# Designing a nanobody against DICTH_1339

The target, putative regulatory protein DICTH_1339 from Dictyoglomus thermophilum, or possibly one domain of it: MKLVNIGFGNMVVSSRIVAIISPDSAPIKRFLSDAKTRNELIDATYGRKTRAVLVLDSGHIVLSALHPETIAARIEGGDKEEESY

The starting binder, a 125-residue nanobody: EVQLVESGGRLVRTGGSLRLSCAASGYTIRGAVMGWFRQAPGKEREVVAAIIGIIDLTWYADSVKGRFTISRDNAKNTVYLQMNSLKPEDTAVYYCARALGVLSGDSFTFRHDYWGQGTQVTVSS

Co-folded model of the target and the binder:
């Protein structure tokens, strides 16, 4: 089991993340709305600009202020953890 | 052990239709990101279509939008690619993959990919 830091010390089990989506991508608004309706939207940005939308295998959506590429690299690499806010 | 087996590739005429199948074993596709890639001779692999099954989100490359449809059947643990209005430039080996999906701007990339062996699609003039 590997934990990935998604900003501000918030940790997610990396194997639970199925997709990382930029909020600038066209299809995002619908599934954010769906997640809010289900009470499954988790805001981990601490008021900062949302840069990544994490889709978990449970259907939860986690908002992060880290860039998608930073989170993806942390999931892939592991031994060279650097934070990017 | 995760295995992905593509099938359904064959020779078809321009304007024809074809459905590819990807049977998964050793892993449940229900909560996964699944995608189709293709590689034409002398070219790099490109992502053609992807589905984030848990939220029913689909993505298509611009070159296939409106012609190709990705779908899944969770009971059969199988992903499909319906290809309509086929063109000679669609000629390629088609691969099914399971991976982390990263969607940034208009680009969809897979990371930590697991691929099948591929199925050949040939579209003749």
């Amino acid at each position: 089991m590997k934990l990935v830091n998604i900003g501000f010390g918030n940790m997610v089990v990396s194997s639970r993340i199925v997709a990382i989506i930029s909020p600038d991508s066209a299809p995002i608004k619908r599934f954010l709305s769906d997640a809010k309706t289900r009470n499954e939207l988790i805001d981990a940005t601490y008021g900062r600009k949302t840069r990544a939308v994490l889709v978990l295998d449970s259907g939860h959506i986690v908002l992060s202020a880290l860039h998608p590429e930073t989170i993806a690299a942390r999931i892939e690499g592991g031994d060279k953890e650097e934070e990017s806010y | 052990e995760v295995q992905l087996v593509e099938s359904g590739g064959r020779l078809v005429r321009t304007g024809g239709s074809l459905r590819l199948s990807c049977a998964a074993s050793g892993y449940t596709i229900r909560g996964a990101v699944m995608g189709w890639f293709r590689q034409a001779p002398g070219k790099e692999r490109e992502v053609v279509a992807a589905i984030i099954g848990i939220i029913d989100l689909t993505w298509y490359a611009d070159s296939v939008k409106g012609r190709f449809t990705i779908s899944r059947d969770n009971a059969k643990n199988t992903v499909y690619l319906q290809m309509n209005s086929l063109k000679p430039e669609d000629t390629a080996v088609y691969y099914c993959a399971r991976a982390l999906g990263v969607l940034s701007g208009d680009s969809f990339t897979f990371r930590h990919d697991y691929w099948g062996q591929g199925t050949q699609v040939t579209v003749s003039s």

The site centres on target strand V18–I21, which pairs backbone to backbone with the binder's CDR3 loop. CDR3 also reaches target helix residues E69, I75 and E76. CDR2 lies against target A19, I21, F31, V55 and G59, while CDR1 meets target V18. Numbering is sequential along each chain, not by an antibody scheme.

Every structure and binding outcome here comes from computation, not measurement. Each design makes one change to the current lead, the best design so far.

## The helix contact and CDR2

Does H112F make the binder bind better?

Result: No, it is predicted to bind worse. In CDR3, H112 rests against target E76, but with phenylalanine the binder cannot be placed reliably. A wholly nonpolar ring may be a poor neighbour for that acidic side chain.

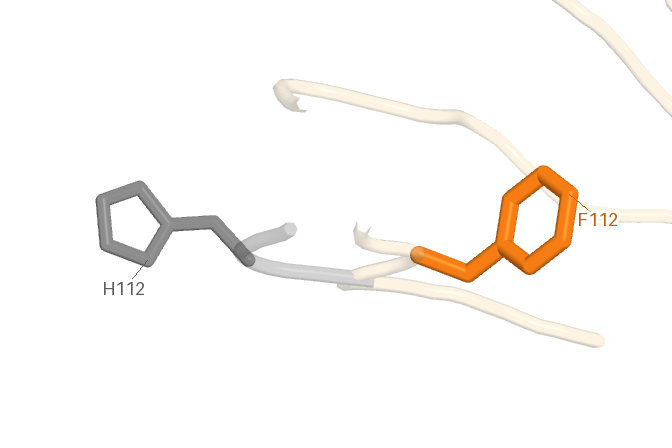
H112F, with the old binder laid onto the new pose, the old side chain gray and the new orange; target residues, blue in close-ups, are too distant to appear. Throughout, dashed lines are the polar contacts of just the one model drawn; the text follows the consensus of the predictions, so the two can differ.

Does I55K leave binding intact?

Result: Probably not; the prediction leans toward weaker binding. I55 in CDR2 sits against target F31 and V55, and the lysine variant has no dependable pose. A charge likely fits badly on this hydrophobic patch.

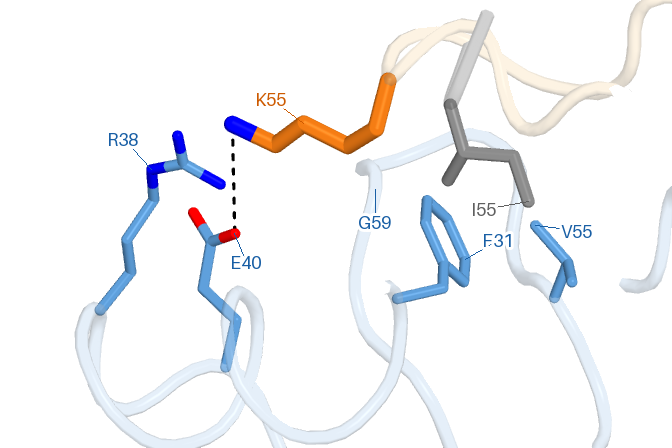
I55K with target F31, R38, E40, V55 and G59.

Does the binder bind better with H112N?

Result: No, predicted binding is about the same, so the lead stands. Asparagine keeps histidine's contact with target E76. Elsewhere, binder L100 gains target A72, and the backbone hydrogen bond from binder G105 moves from target S25 to D24. Set beside H112F, this suggests that polarity matters more here than a ring.

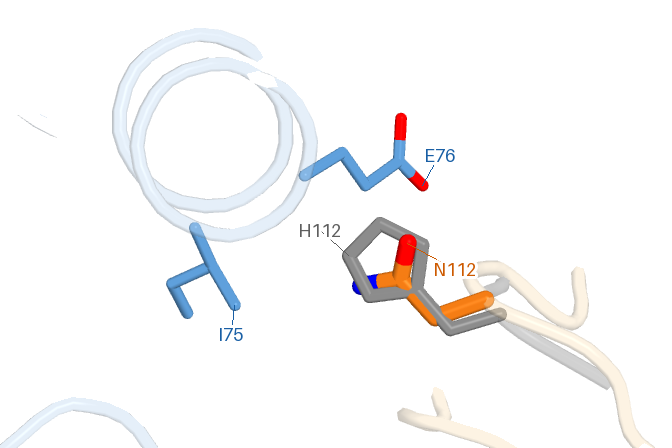
H112N with target I75 and E76.

## CDR3 along the target strand

Would L103G hurt how the binder sticks?

Result: Yes, it is predicted to hurt. Binder L103 makes backbone hydrogen bonds with target I20, S22 and S25, and lies against I21 and S25. Glycine could in principle keep those bonds, yet no clear binding mode emerges. Lost hydrophobic contact and a floppier loop may both contribute.

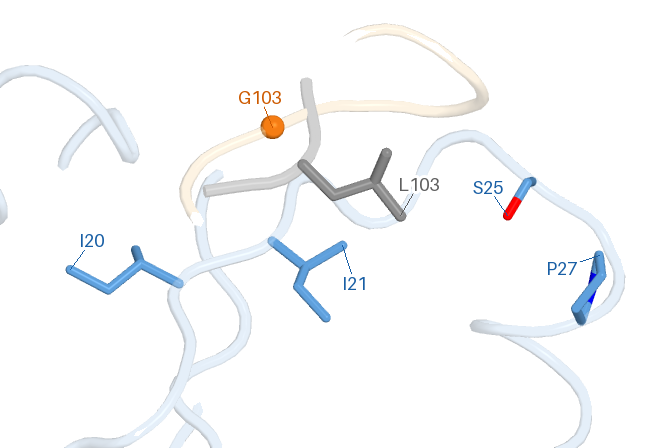
L103G with target I20, I21, S25 and P27.

Which binds more tightly, the S104L variant or the current lead?

Result: The current lead, by prediction. Binder S104 only grazes target S22 and S25, and leucine leaves the binder's placement uncertain. These polar neighbours may offer little to a greasy side chain.

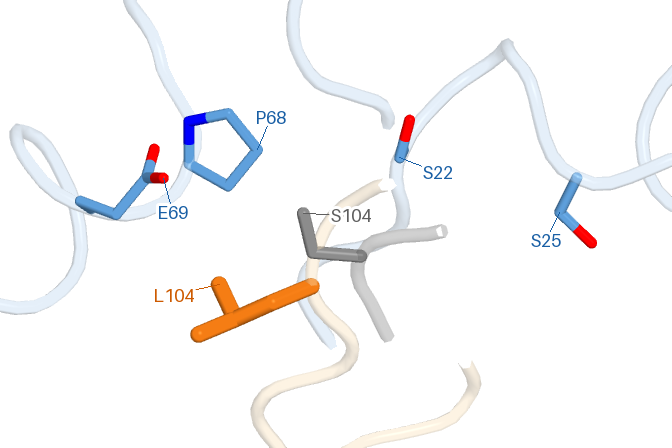
S104L with target S22, S25, P68 and E69.

Does V102F improve binding?

Result: No, modelled binding is probably worse. Binder V102 lightly brushes target I20, P68, E69 and A72, whereas phenylalanine yields no trustworthy complex. Light contact need not mean there is room for a ring.

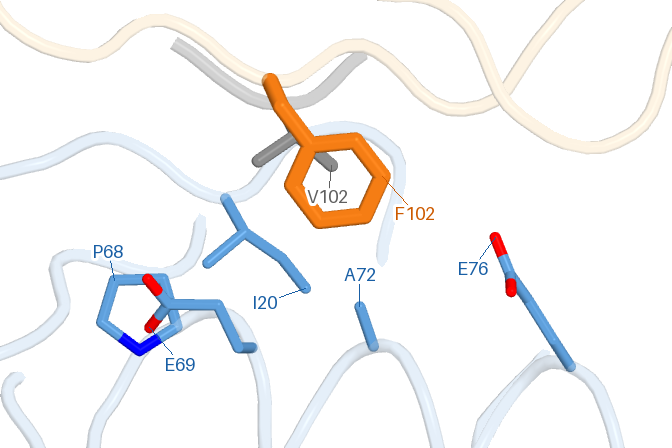
V102F with target I20, P68, E69, A72 and E76.

Is binding preserved with L103Y?

Result: No, it is predicted to suffer. Leucine's fit against target I21 and S25 gives way to an uncertain pose. Since glycine also loses, this position seems to favor a medium-sized aliphatic side chain.

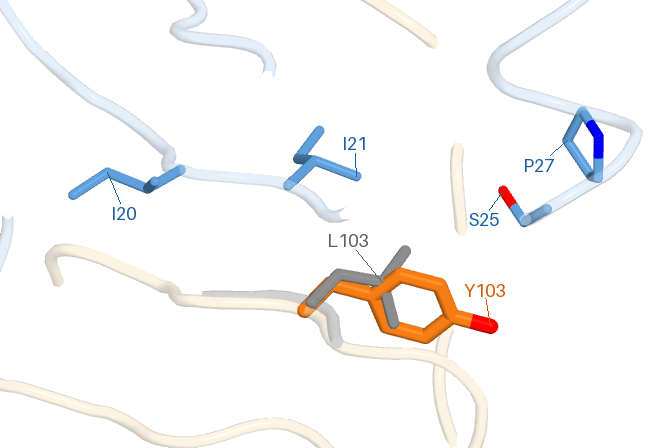
L103Y with target I20, I21, S25 and P27.

## CDR1 and CDR2

Does the binder hold the target better with G31R?

Result: No, computed binding is about the same, and the change is not kept. G31 in CDR1 skims target V18 and D57. Arginine lies against target D57 and S58 and hydrogen-bonds to their backbone, while binder I54 gains S58. However, binder L100 loses target A19, L103 no longer packs against target S25, and G105 loses its bond to that serine. The gains and losses may cancel.

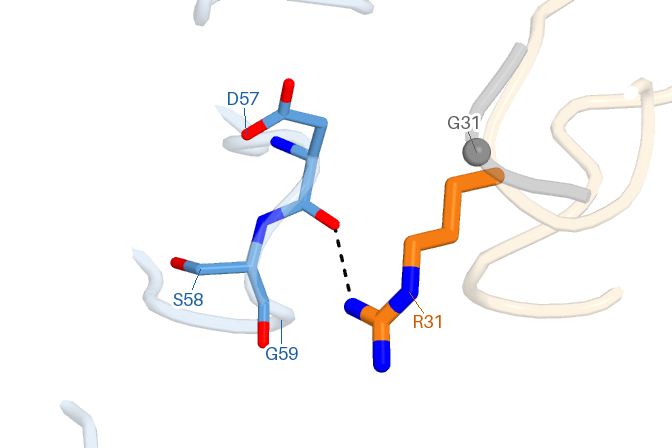
G31R with target D57, S58 and G59.

Would V33T weaken the binder's grip?

Result: No, it is predicted to help slightly, and this design becomes the current lead. Like valine, threonine at this CDR1 position touches target V18, but it also hydrogen-bonds to that residue's backbone. Binder I52 loses contact with target A19. The likely benefit is a hydroxyl added with almost no change in shape.

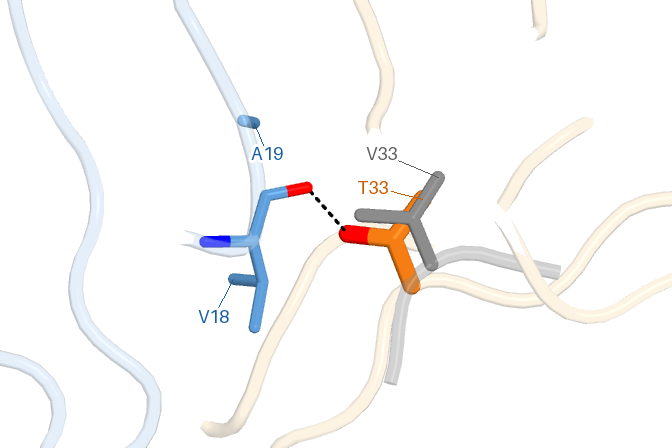
V33T with target V18 and A19.

Compare T33I with the current lead: which binds more tightly?

Result: The current lead, by a large predicted margin. Isoleucine cannot make threonine's hydrogen bond to target V18, and the complex is no longer modelled with confidence. Valine also lacks the hydroxyl at only slight cost, so extra bulk is the likelier problem.

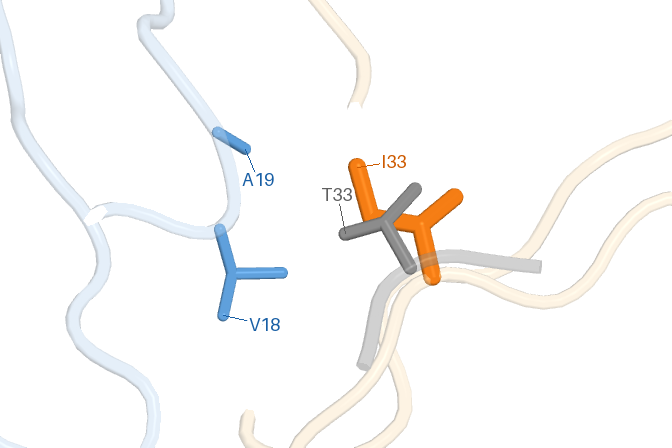
T33I with target V18 and A19.

Does L57E make the binder bind better?

Result: No, predicted binding is far worse. L57 in CDR2 nestles against target P27 and F31, and with glutamate no reliable pose is found. Burying a carboxylate on those nonpolar rings would probably strip away its water without supplying a polar partner.

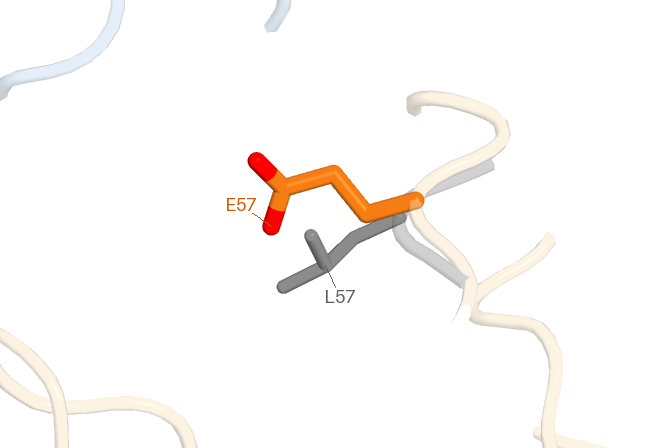
L57E, with the old binder laid onto the new pose and no target residue near enough to draw.

## The strand pairing and the target's D57 loop

Does G101Y leave binding intact?

Result: No, it impairs predicted binding. G101 in CDR3 forms backbone hydrogen bonds with target V18 and I20, while the tyrosine variant's position is unresolved. Such close pairing may depend on glycine's small size or its backbone freedom.

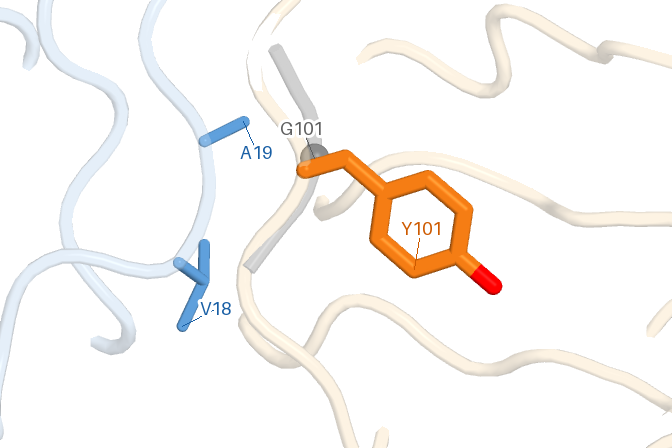
G101Y with target V18 and A19.

Does the binder bind better with G31T?

Result: Yes, far better in the prediction, and G31T joins V33T in the current lead. Where glycine hardly reaches target V18 and D57, threonine settles against D57. Binder I52 gains target A19 and I21, and binder I54 gains target D57, although binder T33 stops packing against target V18. A compact side chain may help seat CDR1 and CDR2 together, without the CDR3 losses seen with arginine.

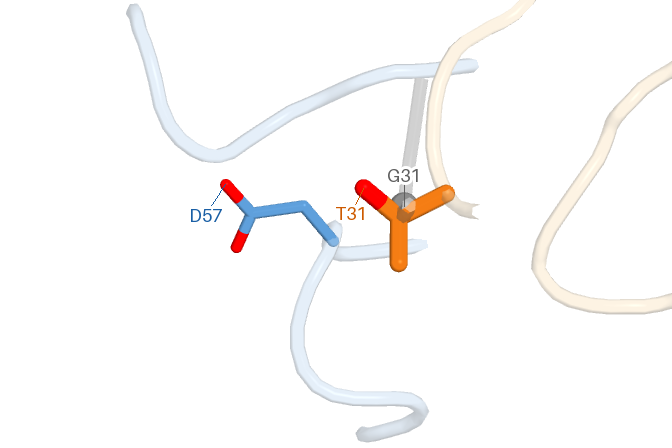
G31T with target D57.

## CDR3 between strand and helix

Would V102Y hurt how the binder sticks?

Result: Yes, it is predicted to hurt badly. In this lead, binder V102 makes only glancing contact with target I20, P68 and A72. Tyrosine presses against target I20, P68 and E69 and hydrogen-bonds to E69. Binder F110 also gains target A72 and E76, and binder T33 regains its packing against target V18.

But binder T31 loses target D57, and binder L103 loses both its packing and its hydrogen bond with target S25. Together with V102F, this suggests that a ring here disturbs the wider fit, even when it makes contacts of its own.

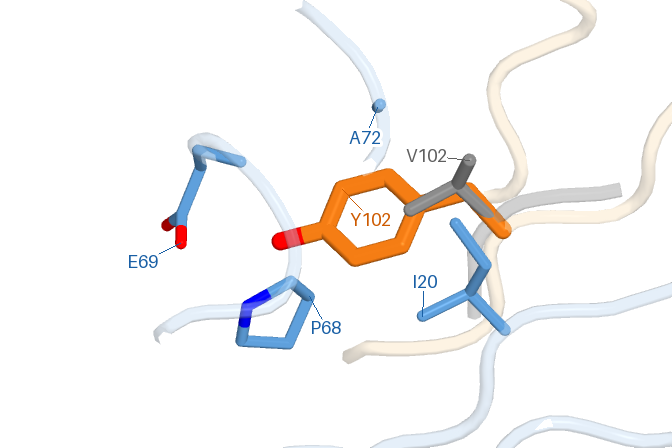
V102Y with target I20, P68, E69 and A72.

Which holds the target more tightly, the L100E variant or the current lead?

Result: The current lead is expected to, by far. Binder L100 occupies a hydrophobic surface formed by target I17, V18, A19, I20 and I75. Glutamate gives no convincing arrangement, plausibly because it trades that packing for a buried charge.

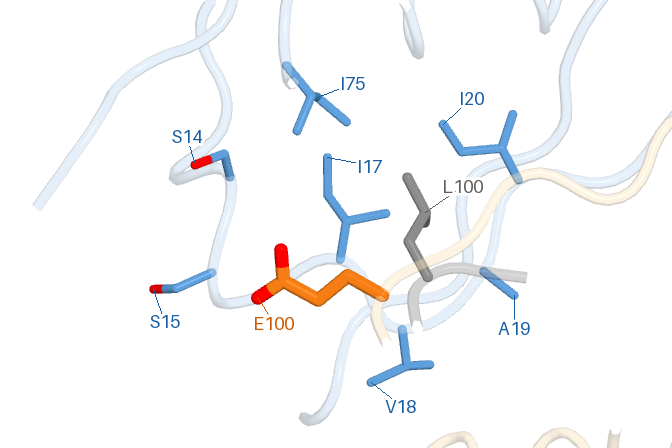
L100E with target S14, S15, I17, V18, A19, I20 and I75.

Does S104E improve binding?

Result: Yes, predicted binding goes up slightly, and the change is kept. Serine scarcely meets target S22 and S25, whereas glutamate rests against S22 and P68. It also comes near the like charge of target E69, so the contacts explain the gain only in part. Given the loss with leucine, reach combined with a polar tip may be what suits this spot.

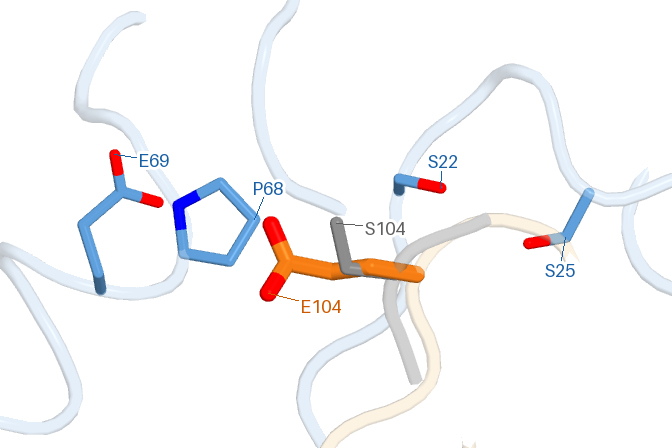
S104E with target S22, S25, P68 and E69.

Does S107G leave binding intact?

Result: Yes, predicted binding is essentially untouched, and the lead keeps S107. Neither serine nor glycine makes lasting contact with the target, which probably explains the tolerance.

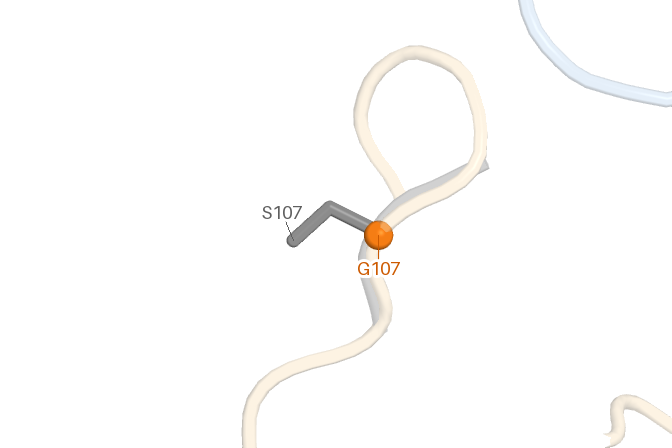
S107G, with no target residue close enough to draw.

## What this target wants from a binder

The best design carries G31T/V33T/S104E. Its interface is modelled with confidence, and its predicted binding is far better than that of the starting nanobody.

Its sequence: EVQLVESGGRLVRTGGSLRLSCAASGYTIRTATMGWFRQAPGKEREVVAAIIGIIDLTWYADSVKGRFTISRDNAKNTVYLQMNSLKPEDTAVYYCARALGVLEGDSFTFRHDYWGQGTQVTVSS

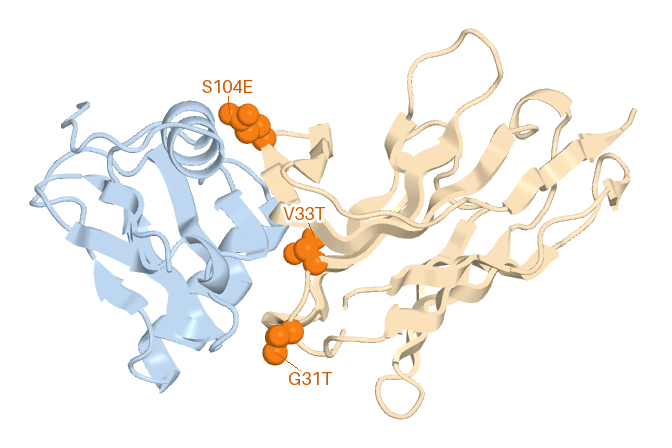
The whole final complex, with the target pale blue, the binder pale orange and the side chains that differ from the start as orange spheres.

The predictions favor a CDR3 that pairs with the backbone of target V18, I20 and S22. On the binder, that means keeping glycine at 101 and a small side chain such as valine at 102, flanked by leucines at 100 and 103 that cover the hydrophobic strand. In CDR2, they favor nonpolar L57, and probably I55, against target F31. Binder I52 and I54 also contribute contacts, as does the salt bridge from binder R111 to target E76, but no design tests them.

Around this core, the predictions favor polar binder residues of suitable size. Threonine at 31, against target D57, brings the large gain. Threonine at 33, bonded to the target V18 backbone, and glutamate at 104, beside target S22 and P68, each add a little. Histidine and asparagine serve about equally at 112.

The changes to avoid, on these predictions, are charges at binder 57, 100 and probably 55; aromatic rings at 101 through 103; glycine at 103; extra bulk at 33; and nonpolar replacements at 104 or 112. New contacts at a changed residue are worth weighing against whatever the rest of the interface gives up.